# Shaping a minibinder against a TolC family protein

The target is a TolC family protein from Duncaniella, possibly a single domain of it. The binding site is a mostly helical surface where hydrophobic side chains lie among charged and polar ones.

Target sequence: GSDRINKLVKSDSFTYSIAPKLSWTLFDGFSRRNAVTSAKEQMLMGIDAYNLTVMTAYTEVENAMEAYNAALESMELNREVFIQSREAFDISMEQYKQGLTVFTNVVNAQIDWLNCANSLVAAHGDALIALVDLYKALGGAPQ

Starting binder: MKLDIKDKRDVEILKKAAKEWSEKIKEDLGVDNEQVIKLIEPAIEQLIDDPEDRKKVVEELKKIL

Co-folded model of the target and the binder:
């Protein structure tokens, strides 16, 4: 019941998705770049269009990885909702068999379960597309 | 982004991604391989514009399953 709804709200939290990614992006970029990358950046500054091409390729891969990770997070959330909707249907059916609820509640739970299934399928399709994009950014299919 | 099925790299990318995808969706939804092919078609439409190329890709994916 309410615990399952509260878990969905918690797992839908941008805090979970934002905190690790922001820490990765913000703090690694400022702290480690100043201390570790200073000598490396000097070596690369002497390189002309080759350096720009390399940095562009890294950006494409990083963007594709972020999109794939976001698709995986969406798929995980949709999976949890789908599982809970199936459980809610199973519970409503059992309550109906025991005379504890009306058939309309079973039908509503079934409709919700089907909607969650459709959302999960869409999330899987998005993950497939993101994975294809990632493999293309990496320069082809790994063996 | 769009794939060119005349590029063997694009075909191999799609095959590998589709294989991993099919294992995930079968686990999550409890569907069989025929159902997986039907569910992948909307994603194929986003990746490939030419209807003839879509048919060729679907046939290749059926061989993997």
């Amino acid at each position: 019941g309410s615990d399952r709804i509260n878990k969905l709200v918690k797992s839908d939290s941008f805090t979970y998705s934002i905190a690790p990614k922001l820490s990765w992006t913000l703090f690694d970029g400022f702290s480690r770049r100043n201390a570790v990358t200073s000598a490396k950046e000097q070596m690369l500054m002497g390189i002309d269009a080759y350096n720009l091409t390399v940095m562009t390729a890294y950006t494409e891969v990083e963007n594709a990885m972020e999109a794939y990770n976001a698709a995986l997070e969406s798929m995980e959330l949709n999976r949890e909702v789908f599982i809970q909707s199936r459980e809610a249907f199973d519970i409503s059916m059992e309550q109906y068999k025991q005379g504890l609820t009306v058939f309309t509640n079973v039908v509503n739970a079934q409709i919700d379960w089907l909607n969650c299934a459709n959302s999960l399928v869409a999330a899987h399709g998005d993950a497939l597309i993101a994975l294809v994009d990632l493999y293309k950014a990496l320069g082809g299919a790994p063996q | 982004m769009k794939l060119d099925i005349k590029d063997k790299r694009d075909v191999e990318i799609l095959k590998k991604a589709a294989k991993e995808w099919s294992e995930k969706i079968k686990e999550d939804l409890g569907v069989d391989n025929e159902q997986v092919i039907k569910l992948i078609e909307p994603a194929i439409e986003q990746l490939i514009d030419d209807p003839e190329d879509r048919k060729k890709v679907v046939e290749e994916l059926k061989k993997i399953l």

All structures and changes in binding described here are predicted by computation, not measured. Every swap is made in the 65-residue binder, so higher residue numbers always belong to the target. Each mutant is built from the best design so far and compared with it.

## The edge of helix 1

Problem: What does E12→Q, which removes a negative charge from helix 1, do?

Solution: The mutant performs about the same in silico and is not kept. Neither side chain makes steady contact with the target, which probably explains the tolerance. Elsewhere, binder W21 gains packing on target Y68 and L72 but loses its hydrogen bond to the H124 backbone.

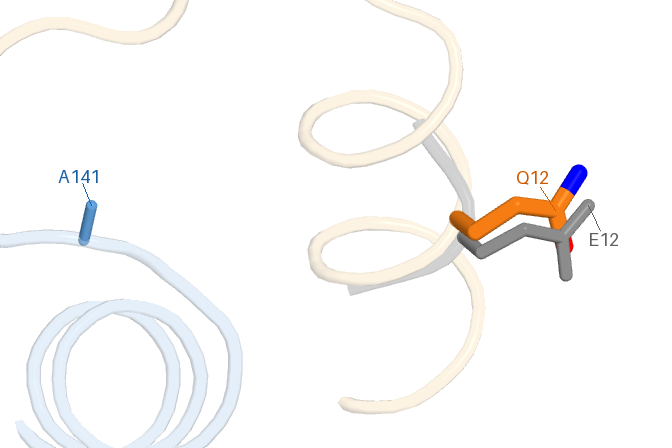
E12→Q is shown near target A141, with the old side chain gray, the new one orange and target residues blue. In every panel, a dashed line is a polar contact in that particular model; the discussion ignores those that don't recur across predictions.

Problem: How does K24→N, farther along helix 1, fare?

Solution: It outperforms the starting design in silico and becomes the best design so far. Lysine packs on target M75, whereas the shorter asparagine only grazes H124. These contacts do not explain the gain, though removing a positive charge near target R79 might help.

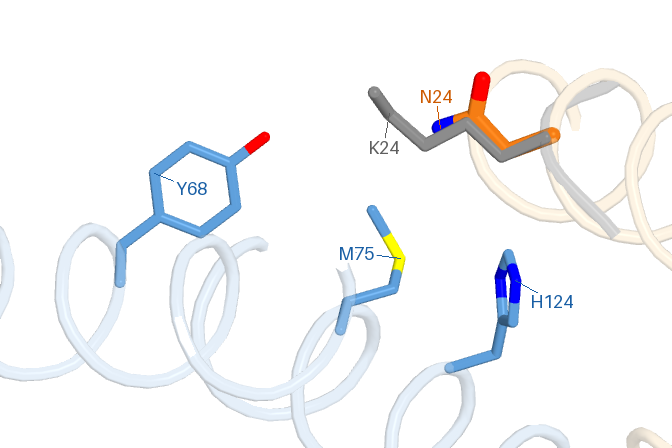
K24→N is shown with target Y68, M75 and H124.

## Helix 1 and the N-terminal loop

Problem: What follows from pairing E20→K with D28→Q in helix 1?

Solution: The mutant underperforms by a wide margin in silico, with no reliable placement on the target. Before the swaps, binder E20 packs on target L131 and hydrogen-bonds to Y135, while D28 forms a salt bridge with R79 and a hydrogen bond with H124. Glutamine cannot form a salt bridge, but the charge reversal at position 20 may also contribute.

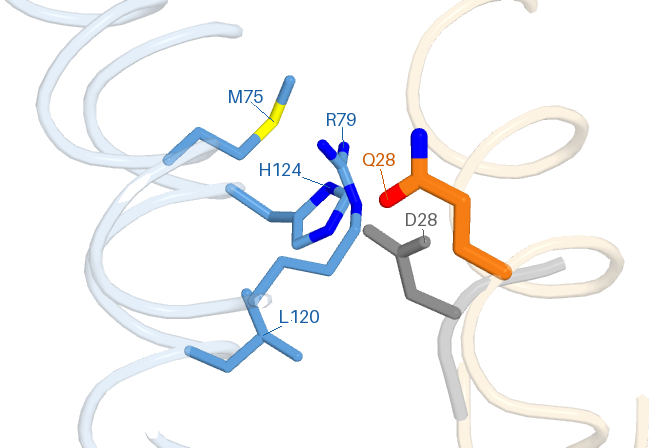
D28→Q, laid onto the earlier design's pose, is shown with target M75, R79, L120 and H124.

Problem: How does the binder respond to L3→Q in the opening loop together with D28→Y?

Solution: In silico it underperforms badly, and its position becomes uncertain. Binder L3 normally packs on target V132 and K136, a job less suited to polar glutamine. Tyrosine replaces the charged partner of R79 with a bulky neutral ring. Either change could be responsible.

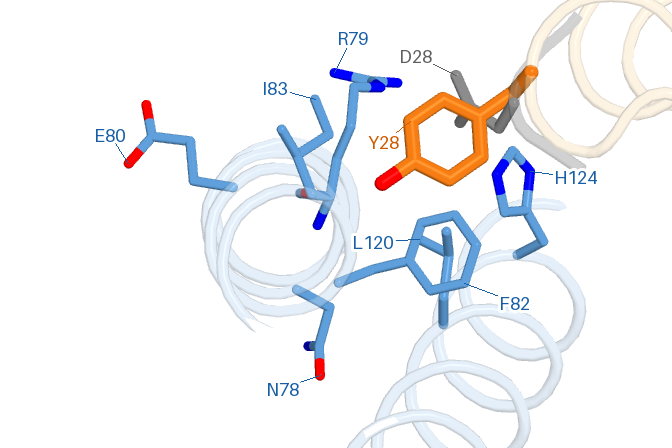
D28→Y, laid onto the earlier design's pose, is shown with target R79, F82, L120 and H124.

Problem: What happens when D10→L and A17→L add leucines to helix 1?

Solution: This mutant greatly underperforms in silico, and no dependable complex emerges. Binder D10 gives up its salt bridge with target K136. A17 sits against L131 and Y135, where leucine may be too large. The two effects cannot be separated.

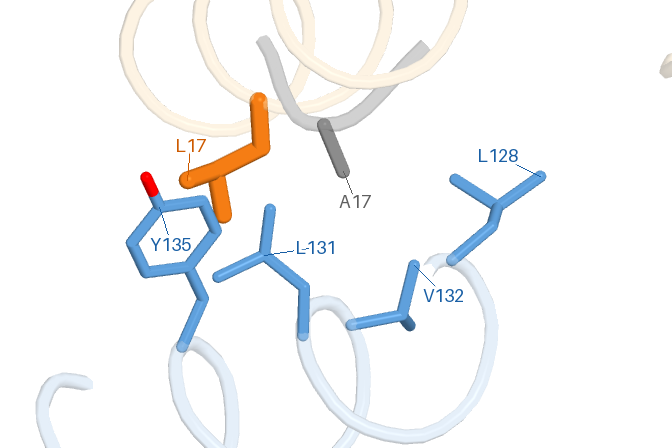
A17→L, laid onto the earlier design's pose, is shown with target L128, L131, V132 and Y135.

Problem: What is the effect of L3→M with D10→N?

Solution: The pair underperforms severely in silico, leaving the binding mode unresolved. Both original residues meet target K136, L3 by packing and D10 by a salt bridge. Methionine stays hydrophobic, while asparagine keeps aspartate's shape without its charge. The lost charge is therefore the likelier cause, although it is not tested alone.

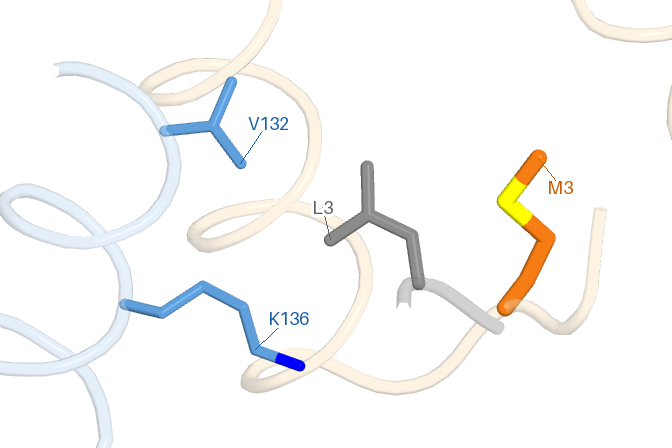
L3→M, laid onto the earlier design's pose, is shown with target V132 and K136.

Problem: Where do W21→S and I25→T, a turn apart in helix 1, leave the design?

Solution: It underperforms heavily in silico and cannot be placed with confidence. Binder W21 packs on target H124 and L128 and hydrogen-bonds to the H124 backbone, and I25 also packs on H124. Small polar replacements probably leave this patch poorly covered.

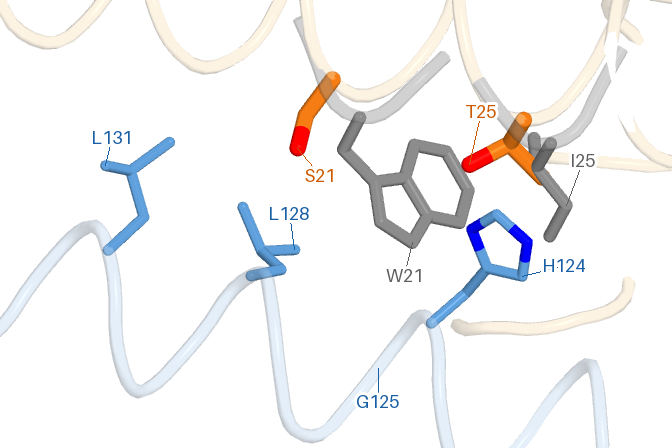
W21→S and I25→T, laid onto the earlier design's pose, are shown with target H124, G125, L128 and L131.

## Along the target's helical face

Problem: What comes of A17→R in helix 1 plus L47→K in helix 2?

Solution: A large drop follows: the mutant underperforms in silico and adopts a different pose. R17 has no steady contact, where alanine packs on target L131 and Y135. K47 keeps leucine's contact with I129 but loses V132. Long charged side chains seem ill suited to this hydrophobic stretch, though either swap could drive the shift.

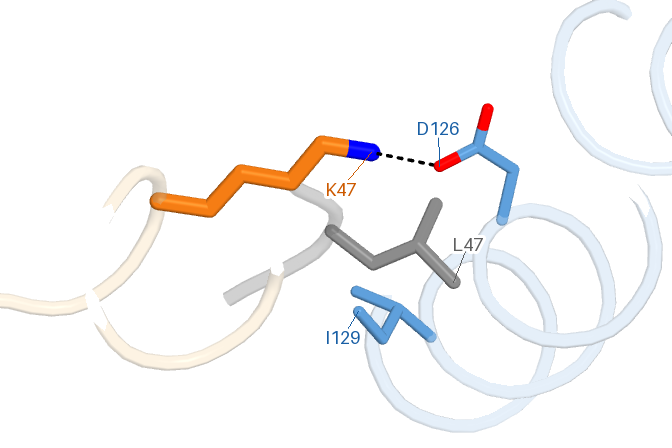
L47→K is shown with target D126 and I129, with the old binder laid onto the new pose.

Problem: How do K16→L and L29→I in helix 1 compare with the best design so far?

Solution: They draw level in silico and are not carried forward. L16 only brushes target Y135, on which lysine packs, and binder E20 loses its hydrogen bond to that tyrosine. Position 29 keeps L120 and trades F82 for V121, suggesting that this hydrophobic patch accepts either shape.

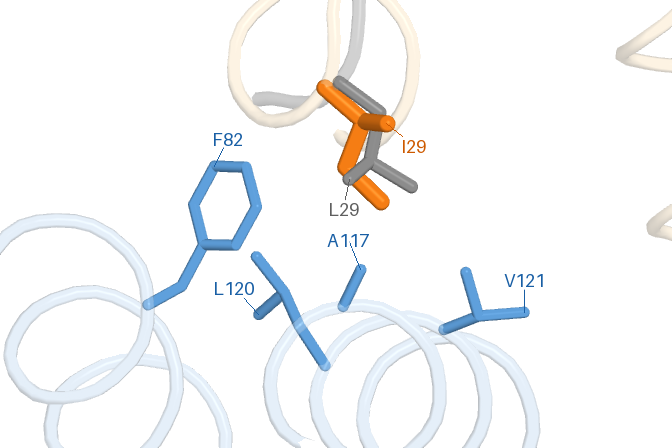
L29→I is shown with target F82, A117, L120 and V121.

Problem: What does combining N24→A with D28→Y do?

Solution: The combination underperforms drastically in silico and yields no trustworthy pose. Binder N24 has only a glancing contact with target H124 to lose. Suspicion falls mainly on removing the links from D28 to R79 and H124, as in the earlier tyrosine mutant.

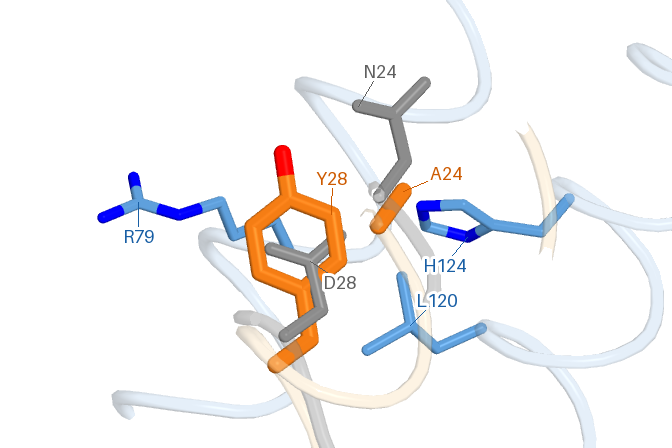
D28→Y and N24→A are shown with target R79, L120 and H124.

Problem: What about I25→M in helix 1 with E52→D in helix 3?

Solution: This mutant underperforms in silico. Methionine packs on target H124 just as isoleucine does, and position 52 makes no steady target contact with either side chain. The contacts leave the decline unexplained, and neither swap can be singled out.

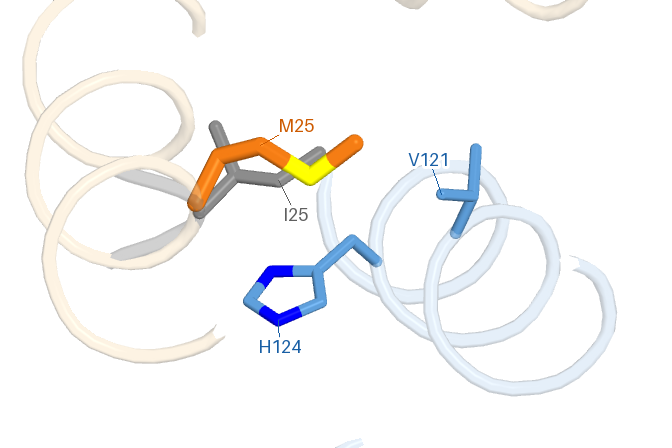
I25→M is shown with target V121 and H124.

## Where helices 1 and 2 meet the target

Problem: How does helix 2 take A43→P together with Q46→K?

Solution: The mutant outperforms the best design so far in silico, and both swaps are carried forward. Alanine packs only on target I129, while proline also reaches G125 and L128. Proline often disturbs helices, but here its compact ring may fill the space left by the target's glycine. K46 packs on I129 as glutamine does. Binder L29 gains A117, and E20 loses its hydrogen bond to Y135. For now, the credit belongs to the pair.

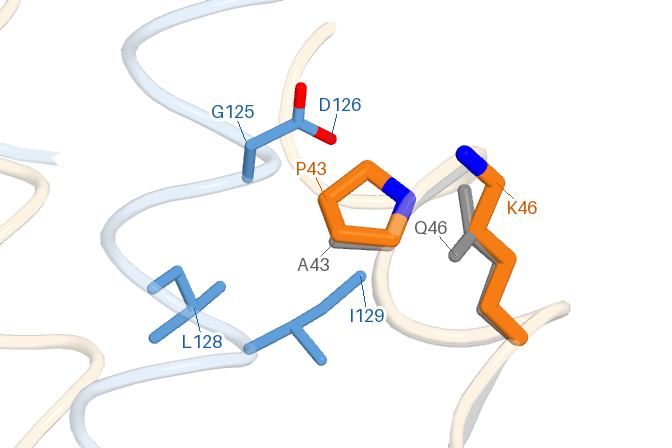
A43→P and Q46→K are shown with target G125, D126, L128 and I129.

Problem: What results from K16→F with I25→L in helix 1?

Solution: The design roughly holds its ground in silico, and neither swap is kept. Lysine by now barely reaches target Y135, while phenylalanine packs on Y135, A141 and P142. L25 adds V121 to its H124 contact. Losses may offset these gains: binder A17 leaves Y135, E20 leaves L131, and W21 drops its hydrogen bond.

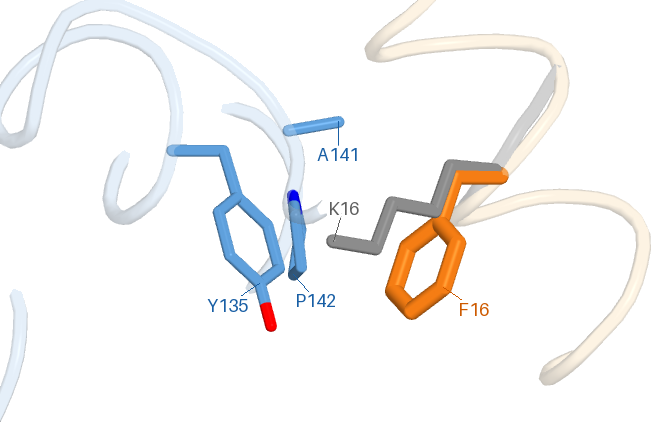
K16→F is shown with target Y135, A141 and P142.

Problem: What does I25→L do alone?

Solution: It essentially ties in silico, so isoleucine stays. Leucine, similar in size and hydrophobicity, still packs on target H124. Binder W21 again loses its hydrogen bond to the H124 backbone, suggesting that this bond is dispensable.

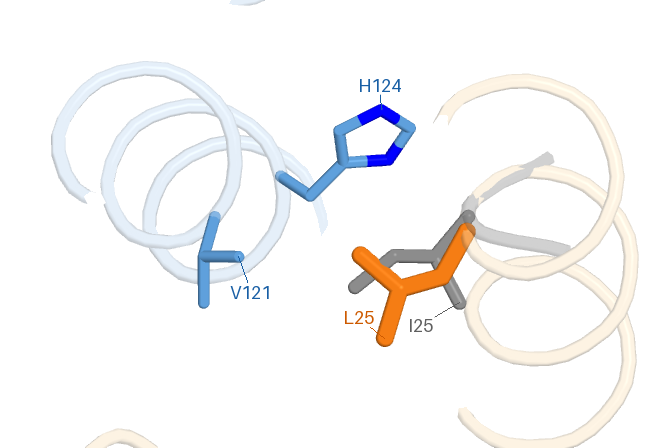
I25→L is shown with target V121 and H124.

Problem: How does W21→N fare as a single swap?

Solution: The mutant underperforms in silico. Asparagine retains the hydrogen bond to the target H124 backbone and the contact with L128, but no longer packs on H124. Binder L29 also loses A117, and I40 loses L128. Tryptophan's value thus seems to lie in its broad ring more than its hydrogen bond.

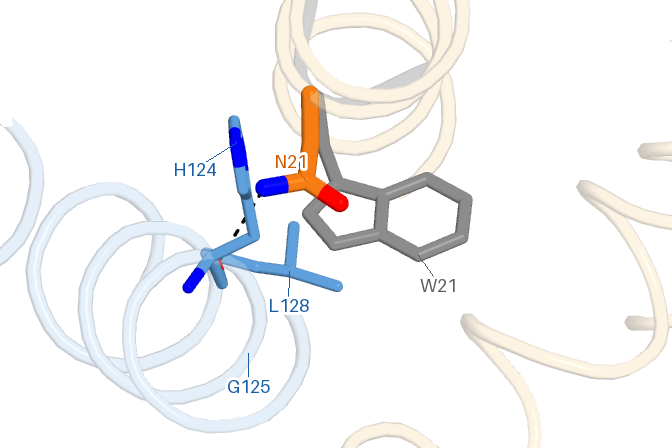
W21→N is shown with target H124, G125 and L128.

Problem: What happens when K8→P, early in helix 1, accompanies I25→L?

Solution: There is little change in silico, and the mutant is set aside. Position 8 has no steady target contact before or after, and proline is often tolerated near the start of a helix. L25 packs on target V121 and H124, while binder W21 once more loses its hydrogen bond.

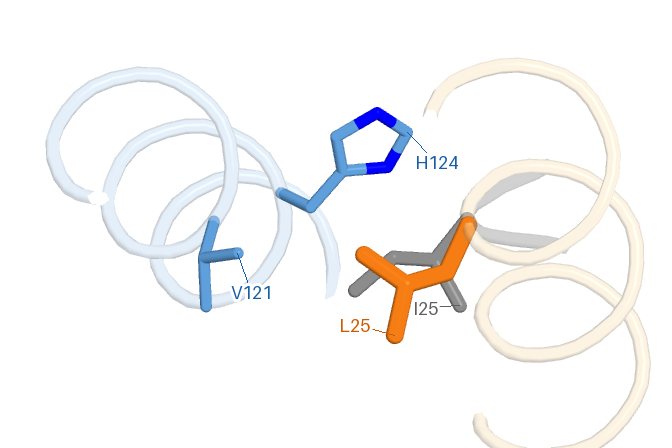
I25→L is shown beside target V121 and H124.

Problem: What is the effect of P43→T in helix 2?

Solution: Threonine underperforms proline in silico. It keeps target L128 and I129 but loses G125, and binder L29 loses A117. Since K46 is unchanged, proline itself appears to matter. Neither alanine nor threonine reaches G125, which supports the idea of a close fit there.

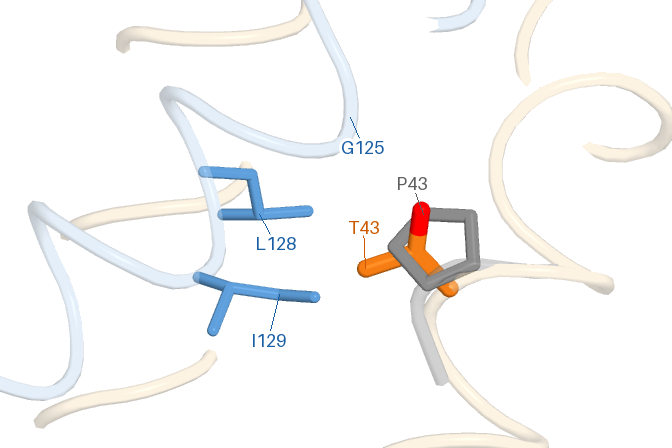
P43→T is shown with target G125, L128 and I129.

Problem: What does D28→H do on its own?

Solution: It underperforms sharply in silico. Histidine only skims target M75, R79 and H124, without aspartate's salt bridge or hydrogen bond, and neighboring binder L29 loses F82 and A117. This single swap suggests that the small acidic side chain anchors this end of the helix, consistent with the glutamine and tyrosine mutants.

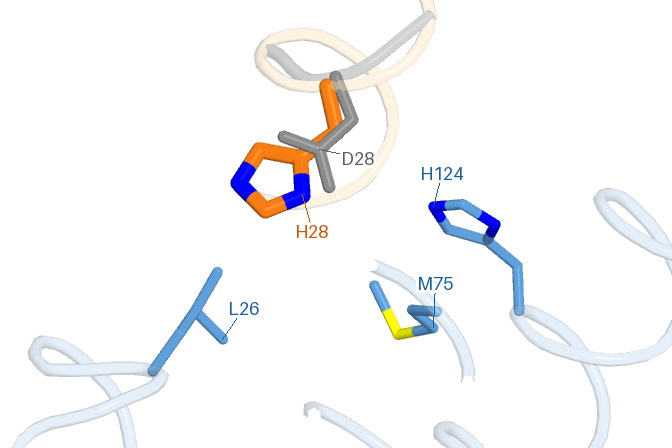
D28→H is shown with target L26, M75 and H124, with the old binder laid onto the new pose.

## What this target wants

The best design overall carries K24→N, A43→P and Q46→K. It far outperforms the starting design in silico, and its interface is predicted with confidence.

Final binder: MKLDIKDKRDVEILKKAAKEWSENIKEDLGVDNEQVIKLIEPPIEKLIDDPEDRKKVVEELKKIL

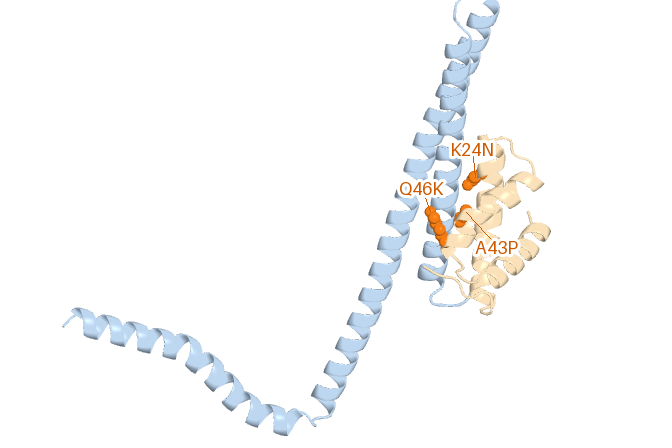
The final complex shows the target in pale blue and the binder in pale orange, with side chains that differ from the start as orange spheres.

The predictions favor a hydrophobic center with an acidic anchor at each end. Binder D28, facing target R79 and H124, has the strongest support. D10, facing K136, also looks important, though it is only ever changed alongside another residue.

Between them, the predictions favor tryptophan at binder position 21 against target H124 and L128, and proline at 43 against G125, L128 and I129. Isoleucine or leucine serves at 25 and apparently at 29. Paired swaps tentatively support a small A17 against L131 and Y135, and leucines at 3 and 47 against V132. Asparagine is preferred to lysine at 24, while the separate value of K46 is unknown. Positions 8, 12 and 16 appear tolerant.

The predictions disfavor neutralizing the acidic anchors, shrinking W21, or placing long charged side chains on the hydrophobic face. Extra contacts at the rim do not by themselves bring better predicted binding.